# Nanobody replacements against a Thermomonas PqqD family protein

The target is a PqqD family protein from Thermomonas sp.

Target sequence: MEHRRLRRSPDALATQVDGDIMMLVLSTGMYHSLSGVAARIWEVLETPSTLDEISARIAEEYGVSLEQCRMDTQAFLADLSRAGLVDDFA

Starting nanobody, numbered sequentially: QVQLVESGGGLVQAGGSLRLSCAVSGRTDRISYAGWFRQAPGKEREFVATIRWNDGSTLYADSVKGRFTISRDTAKNMVFLQMNSLKIEDTALYYCAVELVYSSYDEGYPIGITYWGQGTQVTVSS

Structure prediction before any mutation:
């Protein structure tokens, strides 16, 4: 995770609905939605990115501590990976 | 991973009652809110009710106030919707949803993901 470059999983279909992102994981048939900063993180992942790159972008955009943002983002990305929404960029 | 399974839907006569259940499994330590939403054919998905996981405070759509009651069991990770005095207009596919949070709204940069169930059909007949 820490130095891995993450990408949006090709198994996840996403569309915007009123500023949220609604997602379907094709292999599981499960729906998810992201709002606020979670949706912004998904937008950043249009380009494969590392945890440090994502955290730095979010911390700057929202004016928050990089250390806190990195911890929160790491936990969030771990759960996105478990849900099949992100994976490693080869 | 988080999974939601709804049950309790079915066919019921107007004026009748149904109780919907939603079992939440997986990583449940970050649940902030749970709720019920519904979607009738040809319509957009509509908010029905939410419950705050920590303190049980509730919010209802005006169309269901006084008739529907949301509740939860934090020990069993269950969410319920008691639906009384059902009307034909309540016919819809009912979805359970839970939000997990990684940074709260109080911190000014909320990070959350909502998990959705597959839905359970409620059909109200005259």
């Amino acid at each position: 995770m820490e130095h891995r470059r993450l990408r949006r999983s090709p198994d996840a279909l996403a569309t915007q609905v009123d500023g949220d992102i609604m997602m379907l994981v094709l292999s599981t048939g499960m729906y998810h939605s992201l709002s606020g900063v979670a949706a912004r993180i998904w937008e950043v992942l249009e380009t494969p990115s590392t945890l440090d790159e994502i955290s730095a972008r979010i911390a700057e955009e929202y004016g928050v501590s990089l250390e806190q943002c990195r911890m929160d983002t790491q936990a969030f990305l771990a759960d996105l990976s478990r849900a099949g929404l992100v994976d490693d960029f080869a | 991973q988080v999974q939601l399974v709804e049950s309790g839907g079915g066919l019921v006569q107007a004026g009748g009652s149904l109780r919907l259940s939603c079992a939440v499994s997986g990583r449940t330590d970050r649940i902030s809110y749970a709720g019920w939403f519904r979607q009738a054919p040809g319509k957009e998905r509509e908010f029905v009710a939410t419950i705050r996981w920590n303190d049980g405070s509730t919010l209802y759509a005006d169309s269901v106030k006084g008739r529907f009651t949301i509740s939860r069991d934090t020990a069993k990770n269950m969410v319920f919707l008691q639906m009384n005095s059902l009307k034909i207009e309540d016919t819809a596919l009912y979805y359970c949803a839970v939000e997990l949070v990684y940074s709260s709204y109080d911190e000014g940069y909320p990070i959350g993901i909502t998990y959705w169930g597959q839905g359970t059909q409620v059909t109200v007949s005259s």

All structures and changes in binding described here are predictions, not measurements.

## I113V

This CDR3 replacement is predicted to be harmless but no improvement, so the starting nanobody remains the best design so far. I113 rests against the target's strand residues H32 and L34. The shorter valine keeps L34 and trades H32 for the helical F76, apparently an even exchange.

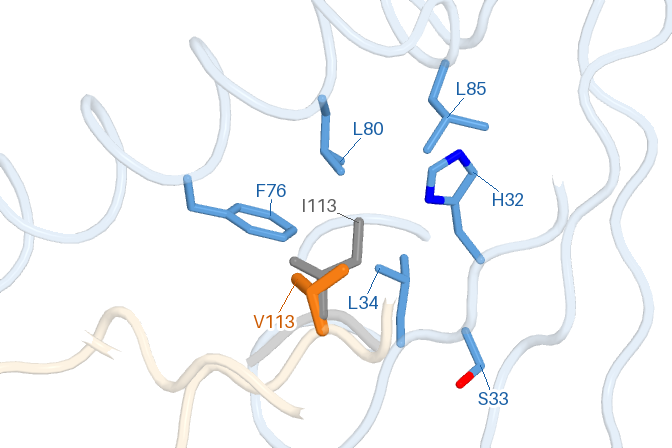
Close-up of I113V near target H32, L34 and F76, with the old side chain gray, the new one orange and target residues blue. Only one of the repeated predictions is pictured each time, with dashes for its possible hydrogen bonds; the text counts only contacts that most of the models share.

## G112A and T114P

Together, these CDR3 replacements are predicted to destabilize the complex severely and are dropped. G112 grazes the target around S35, and T114 forms a backbone hydrogen bond with target S33. The mutant has no reliable pose. Proline lacks an amide hydrogen and could disrupt strand pairing, though its effect cannot be separated from the alanine's.

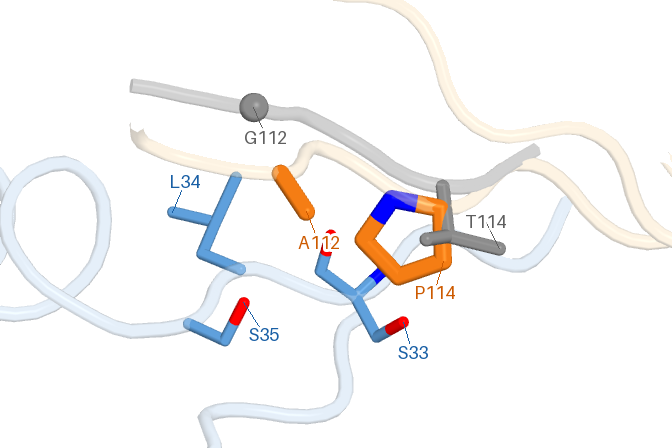
G112A and T114P, laid onto the earlier design's pose, beside target S33, L34 and S35.

## R30G and G108D

The predicted effect is negative, and neither replacement is kept. R30 in CDR1 brushes target A75, and G108 in CDR3 brushes target Y62; neither new residue makes steady contact. The nanobody's Y109 also loses its hydrogen bond to target D72, which suggests an indirect effect on the loop.

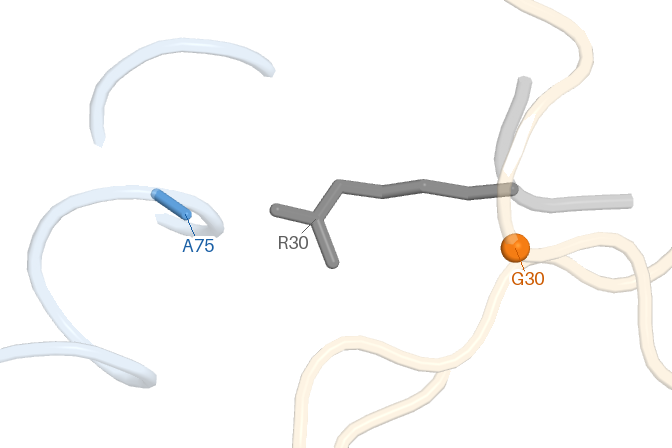
R30G beside target A75.

## I111S

This CDR3 replacement is predicted to be very harmful and is discarded. I111 nestles among the target's helical V37, I41 and F76. Serine instead touches target G36 and hydrogen-bonds to the V37 backbone. A small polar group probably cannot make up for the lost hydrophobic burial.

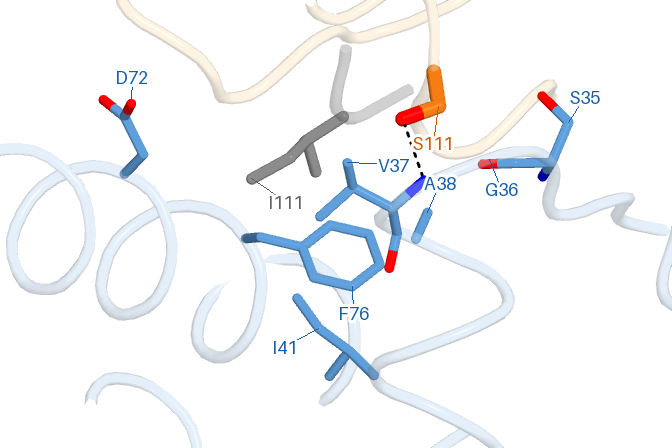
I111S among target G36, V37, I41 and F76.

## S103R

S103R, in CDR3, is predicted to destabilize the complex and is not kept. Serine lies against target D72. Arginine might seem a natural partner for that acid, but it only skims D72 and Q68, forming no salt bridge. The nanobody's Y109 and Q118 also lose hydrogen bonds to target D72 and G29, respectively.

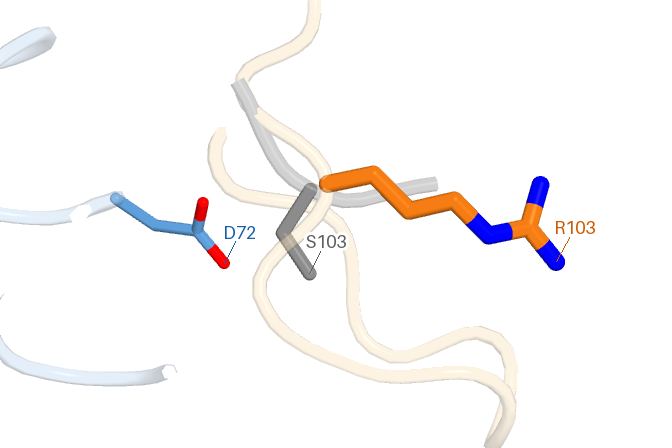
S103R beside target D72.

## P110R

This CDR3 replacement is predicted to stabilize the complex, and the mutant becomes the best design so far. Proline and arginine both form a backbone hydrogen bond with target V37. The nanobody's E107 no longer sits near the like-charged target D72, but that also happens in mutants that do not improve. The contacts leave the gain unexplained.

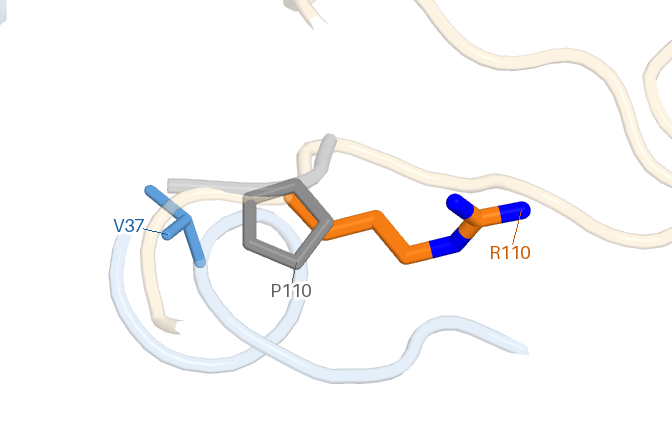
P110R beside target V37.

## R52D, I113L and T114I

The predicted effect is positive, and all three are carried forward. Position 52 in CDR2 makes no steady contact before or after. In CDR3, L113 keeps target H32 and exchanges L34 for the helical L80. I114 preserves the backbone bond to target S33 and adds side-chain contact there, as suits a β-branched residue beside a strand. This mutant alone cannot apportion the credit.

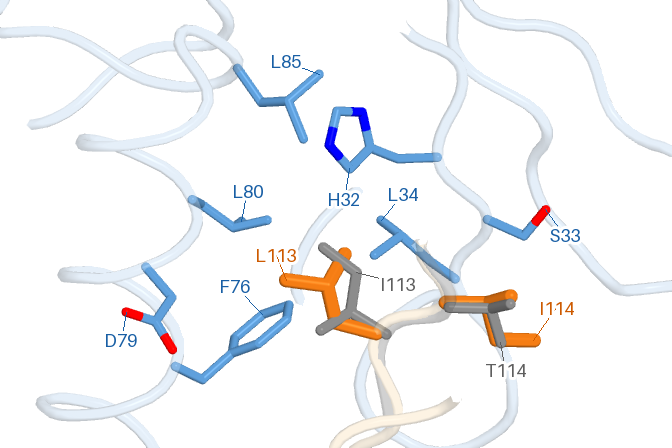
I113L and T114I near target H32, S33, L34 and L80.

## L113I

Reversing this one replacement is predicted to be harmful, so leucine stays. Isoleucine returns to target L34 and gives up L80, while retaining H32. Leucine therefore contributes in its own right, probably because branching farther from the backbone lets it reach the helix.

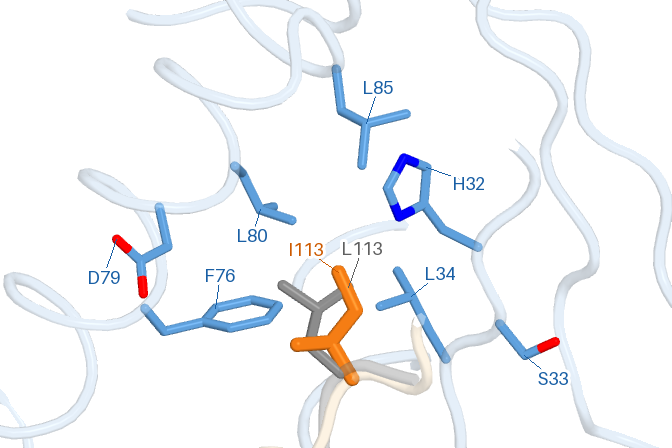
L113I among target H32, L34 and L80.

## L100F and G112S

This CDR3 pair is predicted to be helpful and joins the best design so far. F100, like leucine, only grazes target D79. S112 turns glycine's glancing contacts into a backbone hydrogen bond with target S35, and the nanobody's L113 now also meets target L34. Longer strand pairing is a plausible cause, though neither replacement is tested alone.

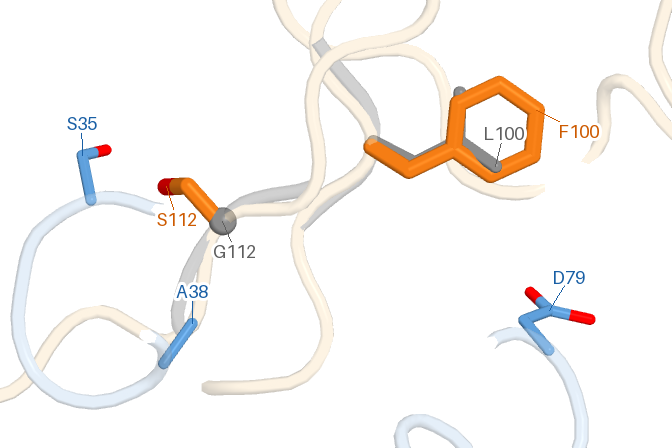
L100F and G112S with target S35, A38 and D79.

## S112L

The predicted effect is neutral, and serine is retained. Leucine keeps the backbone bond and adds side-chain contact with target S35, while the nanobody's L113 loses target L34. The serine hydroxyl thus appears dispensable.

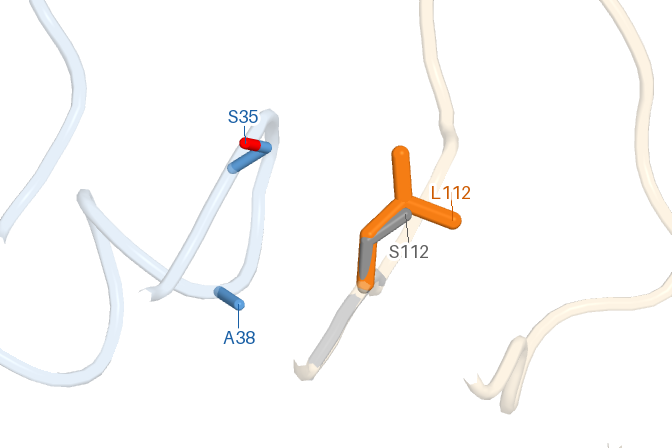
S112L beside target S35 and A38.

## R27K, S103E and R110N

These replacements are predicted to destabilize the complex and are set aside. In CDR1, K27 loses arginine's salt bridge to target D79 yet stays near the positive R82. In CDR3, E103 brushes the acidic target D72, as serine does, and N110 keeps the backbone bond to target V37. Poorer charge matching may be responsible.

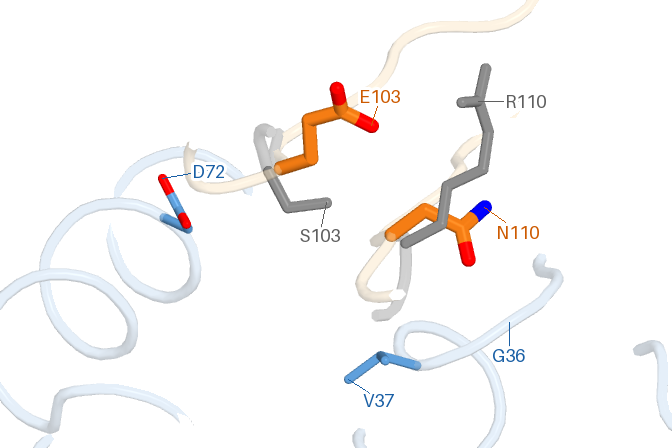
S103E and R110N with target G36, V37 and D72.

## F100V, Y102W and I111M

The predicted effect of this CDR3 trio is strongly negative, and it is discarded. V100 loses a faint contact with target D79. W102 still covers the target's helical A75, F76 and D79 but lacks tyrosine's hydrogen bond to D79. M111 leaves target A38 and extends toward D72 and T73, while the nanobody's S112 loses its backbone bond to target S35. Any of these changes could contribute.

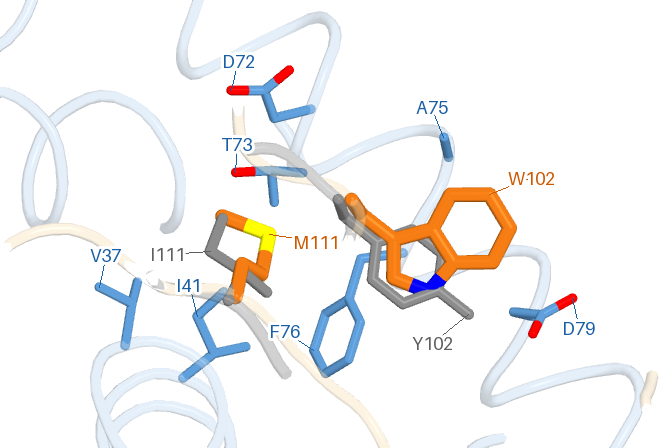
Y102W and I111M among target V37, I41, D72, F76 and D79.

## R27L, I111F and L113F

This combination is predicted to be harmful and is not adopted. L27 loses steady contact, including the salt bridge to target D79. Both phenylalanines keep their predecessors' partners and reach further, F111 to target D72 and T73, and F113 to target D79 and L85. Either the added contact fails to repay the lost salt bridge, or the rings crowd the site.

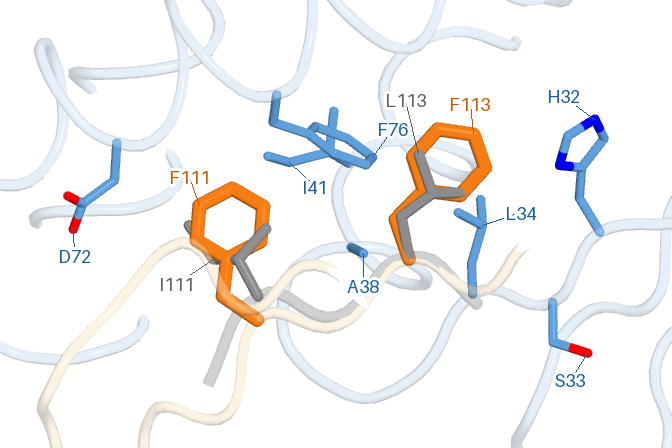
I111F and L113F among target H32, L34, I41 and F76.

## S112W

Tryptophan here is predicted to destabilize the complex, so serine stays. It keeps the backbone bond and leans on target S35, but the nanobody's I111 loses target I41. Since leucine is tolerated, the larger indole may be displacing its hydrophobic neighbor.

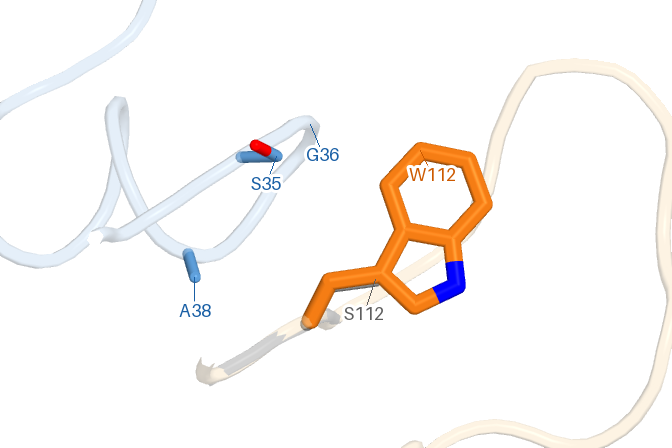
S112W beside target S35, G36 and A38.

## F100Y and Y109R

The predicted effect of this CDR3 pair is negative, and neither is kept. Y100 loses the light touch on target D79. Y109 lies against target V37, Y62 and V64 and hydrogen-bonds to D72. Arginine keeps Y62 and V64 and bonds to the Y62 and G63 backbone, but gives up V37 and D72. The nanobody's Y105 takes over bonding to D72, yet the backbone link from S112 to target S35 disappears, suggesting a less favorable loop arrangement.

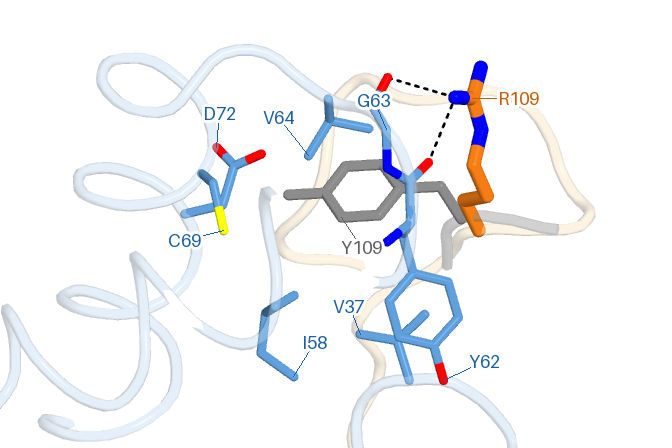
Y109R among target V37, Y62, G63, V64 and D72.

## Y109W, S112A and I114P

These CDR3 replacements are predicted to destabilize the complex greatly and are dropped. W109 keeps tyrosine's contacts and adds target I58 and C69. However, A112 and P114 lose the backbone bonds to target S35 and S33, and those from nanobody R110 to target V37 and from framework W116 to target Y31 vanish too. As in the earlier mutant with this alanine and proline, disrupted strand pairing is the likely cause.

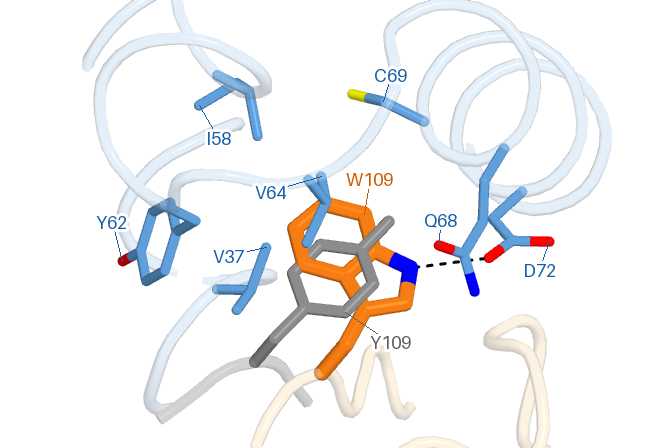
Y109W among target V37, I58, Y62, C69 and D72.

## F100L, Y109R and R110Y

This CDR3 combination is predicted to be very harmful and is not kept. L100 still grazes target D79, and Y110 retains the backbone bond to target V37. R109 holds only target Y62, losing V37, V64 and the hydrogen bond to D72. That loss may matter, but the mutant also removes F100 and R110, both introduced in helpful steps.

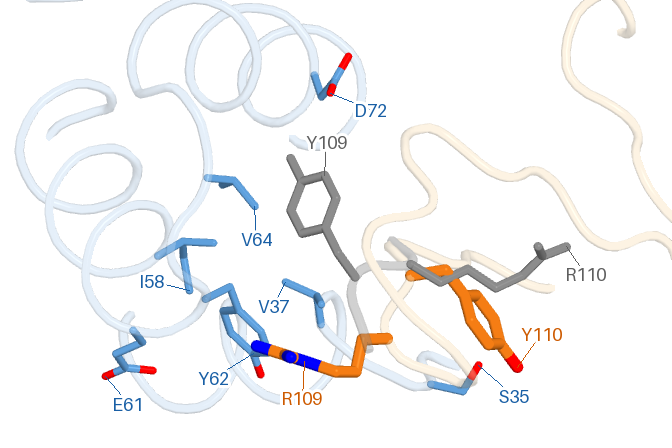
Y109R and R110Y near target V37, Y62, V64 and D72.

## The final design

The best design overall carries R52D, L100F, P110R, G112S, I113L and T114I. It is predicted to bind far better than the starting nanobody, with a confidently modelled interface.

Final sequence: QVQLVESGGGLVQAGGSLRLSCAVSGRTDRISYAGWFRQAPGKEREFVATIDWNDGSTLYADSVKGRFTISRDTAKNMVFLQMNSLKIEDTALYYCAVEFVYSSYDEGYRISLIYWGQGTQVTVSS

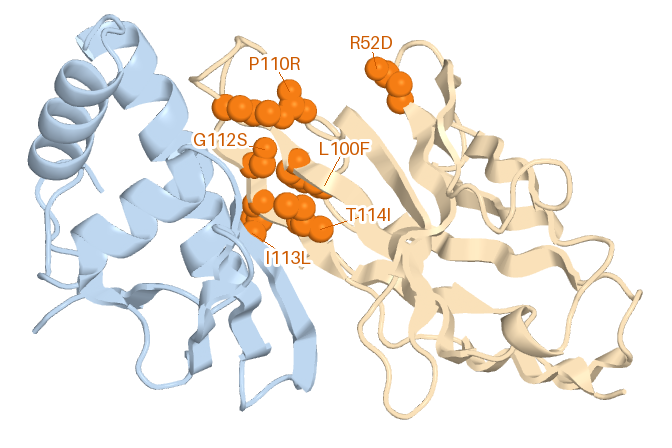
The final complex, with the target pale blue, the nanobody pale orange and side chains that differ from the start as orange spheres.

## What this target wants from a binder

The predictions favor a chain that runs along the target's strand, with backbone bonds from nanobody positions 110, 112, 114 and 116 to target V37, S35, S33 and Y31. Arginine is favored at 110, serine or leucine is acceptable at 112, and isoleucine suits 114. Nanobody Y115 and W116 cover target H32.

Medium-sized aliphatic side chains are favored in between: isoleucine at 111 against target V37, A38, I41 and F76, and leucine at 113 reaching target L80. Around them, the best design keeps tyrosines at 102 and 109, which combine ring contact with hydrogen bonds to target D79 and D72, and arginine at 27 for its salt bridge to D79.

The predictions argue against serine at 111, tryptophan at 112 and arginine at 103. Proline at 114, arginine at 109 and larger residues at 111 also fare poorly, though only in combination with other replacements. Extra contacts bring no predicted gain in mutants that also give up backbone pairing or the salt bridge.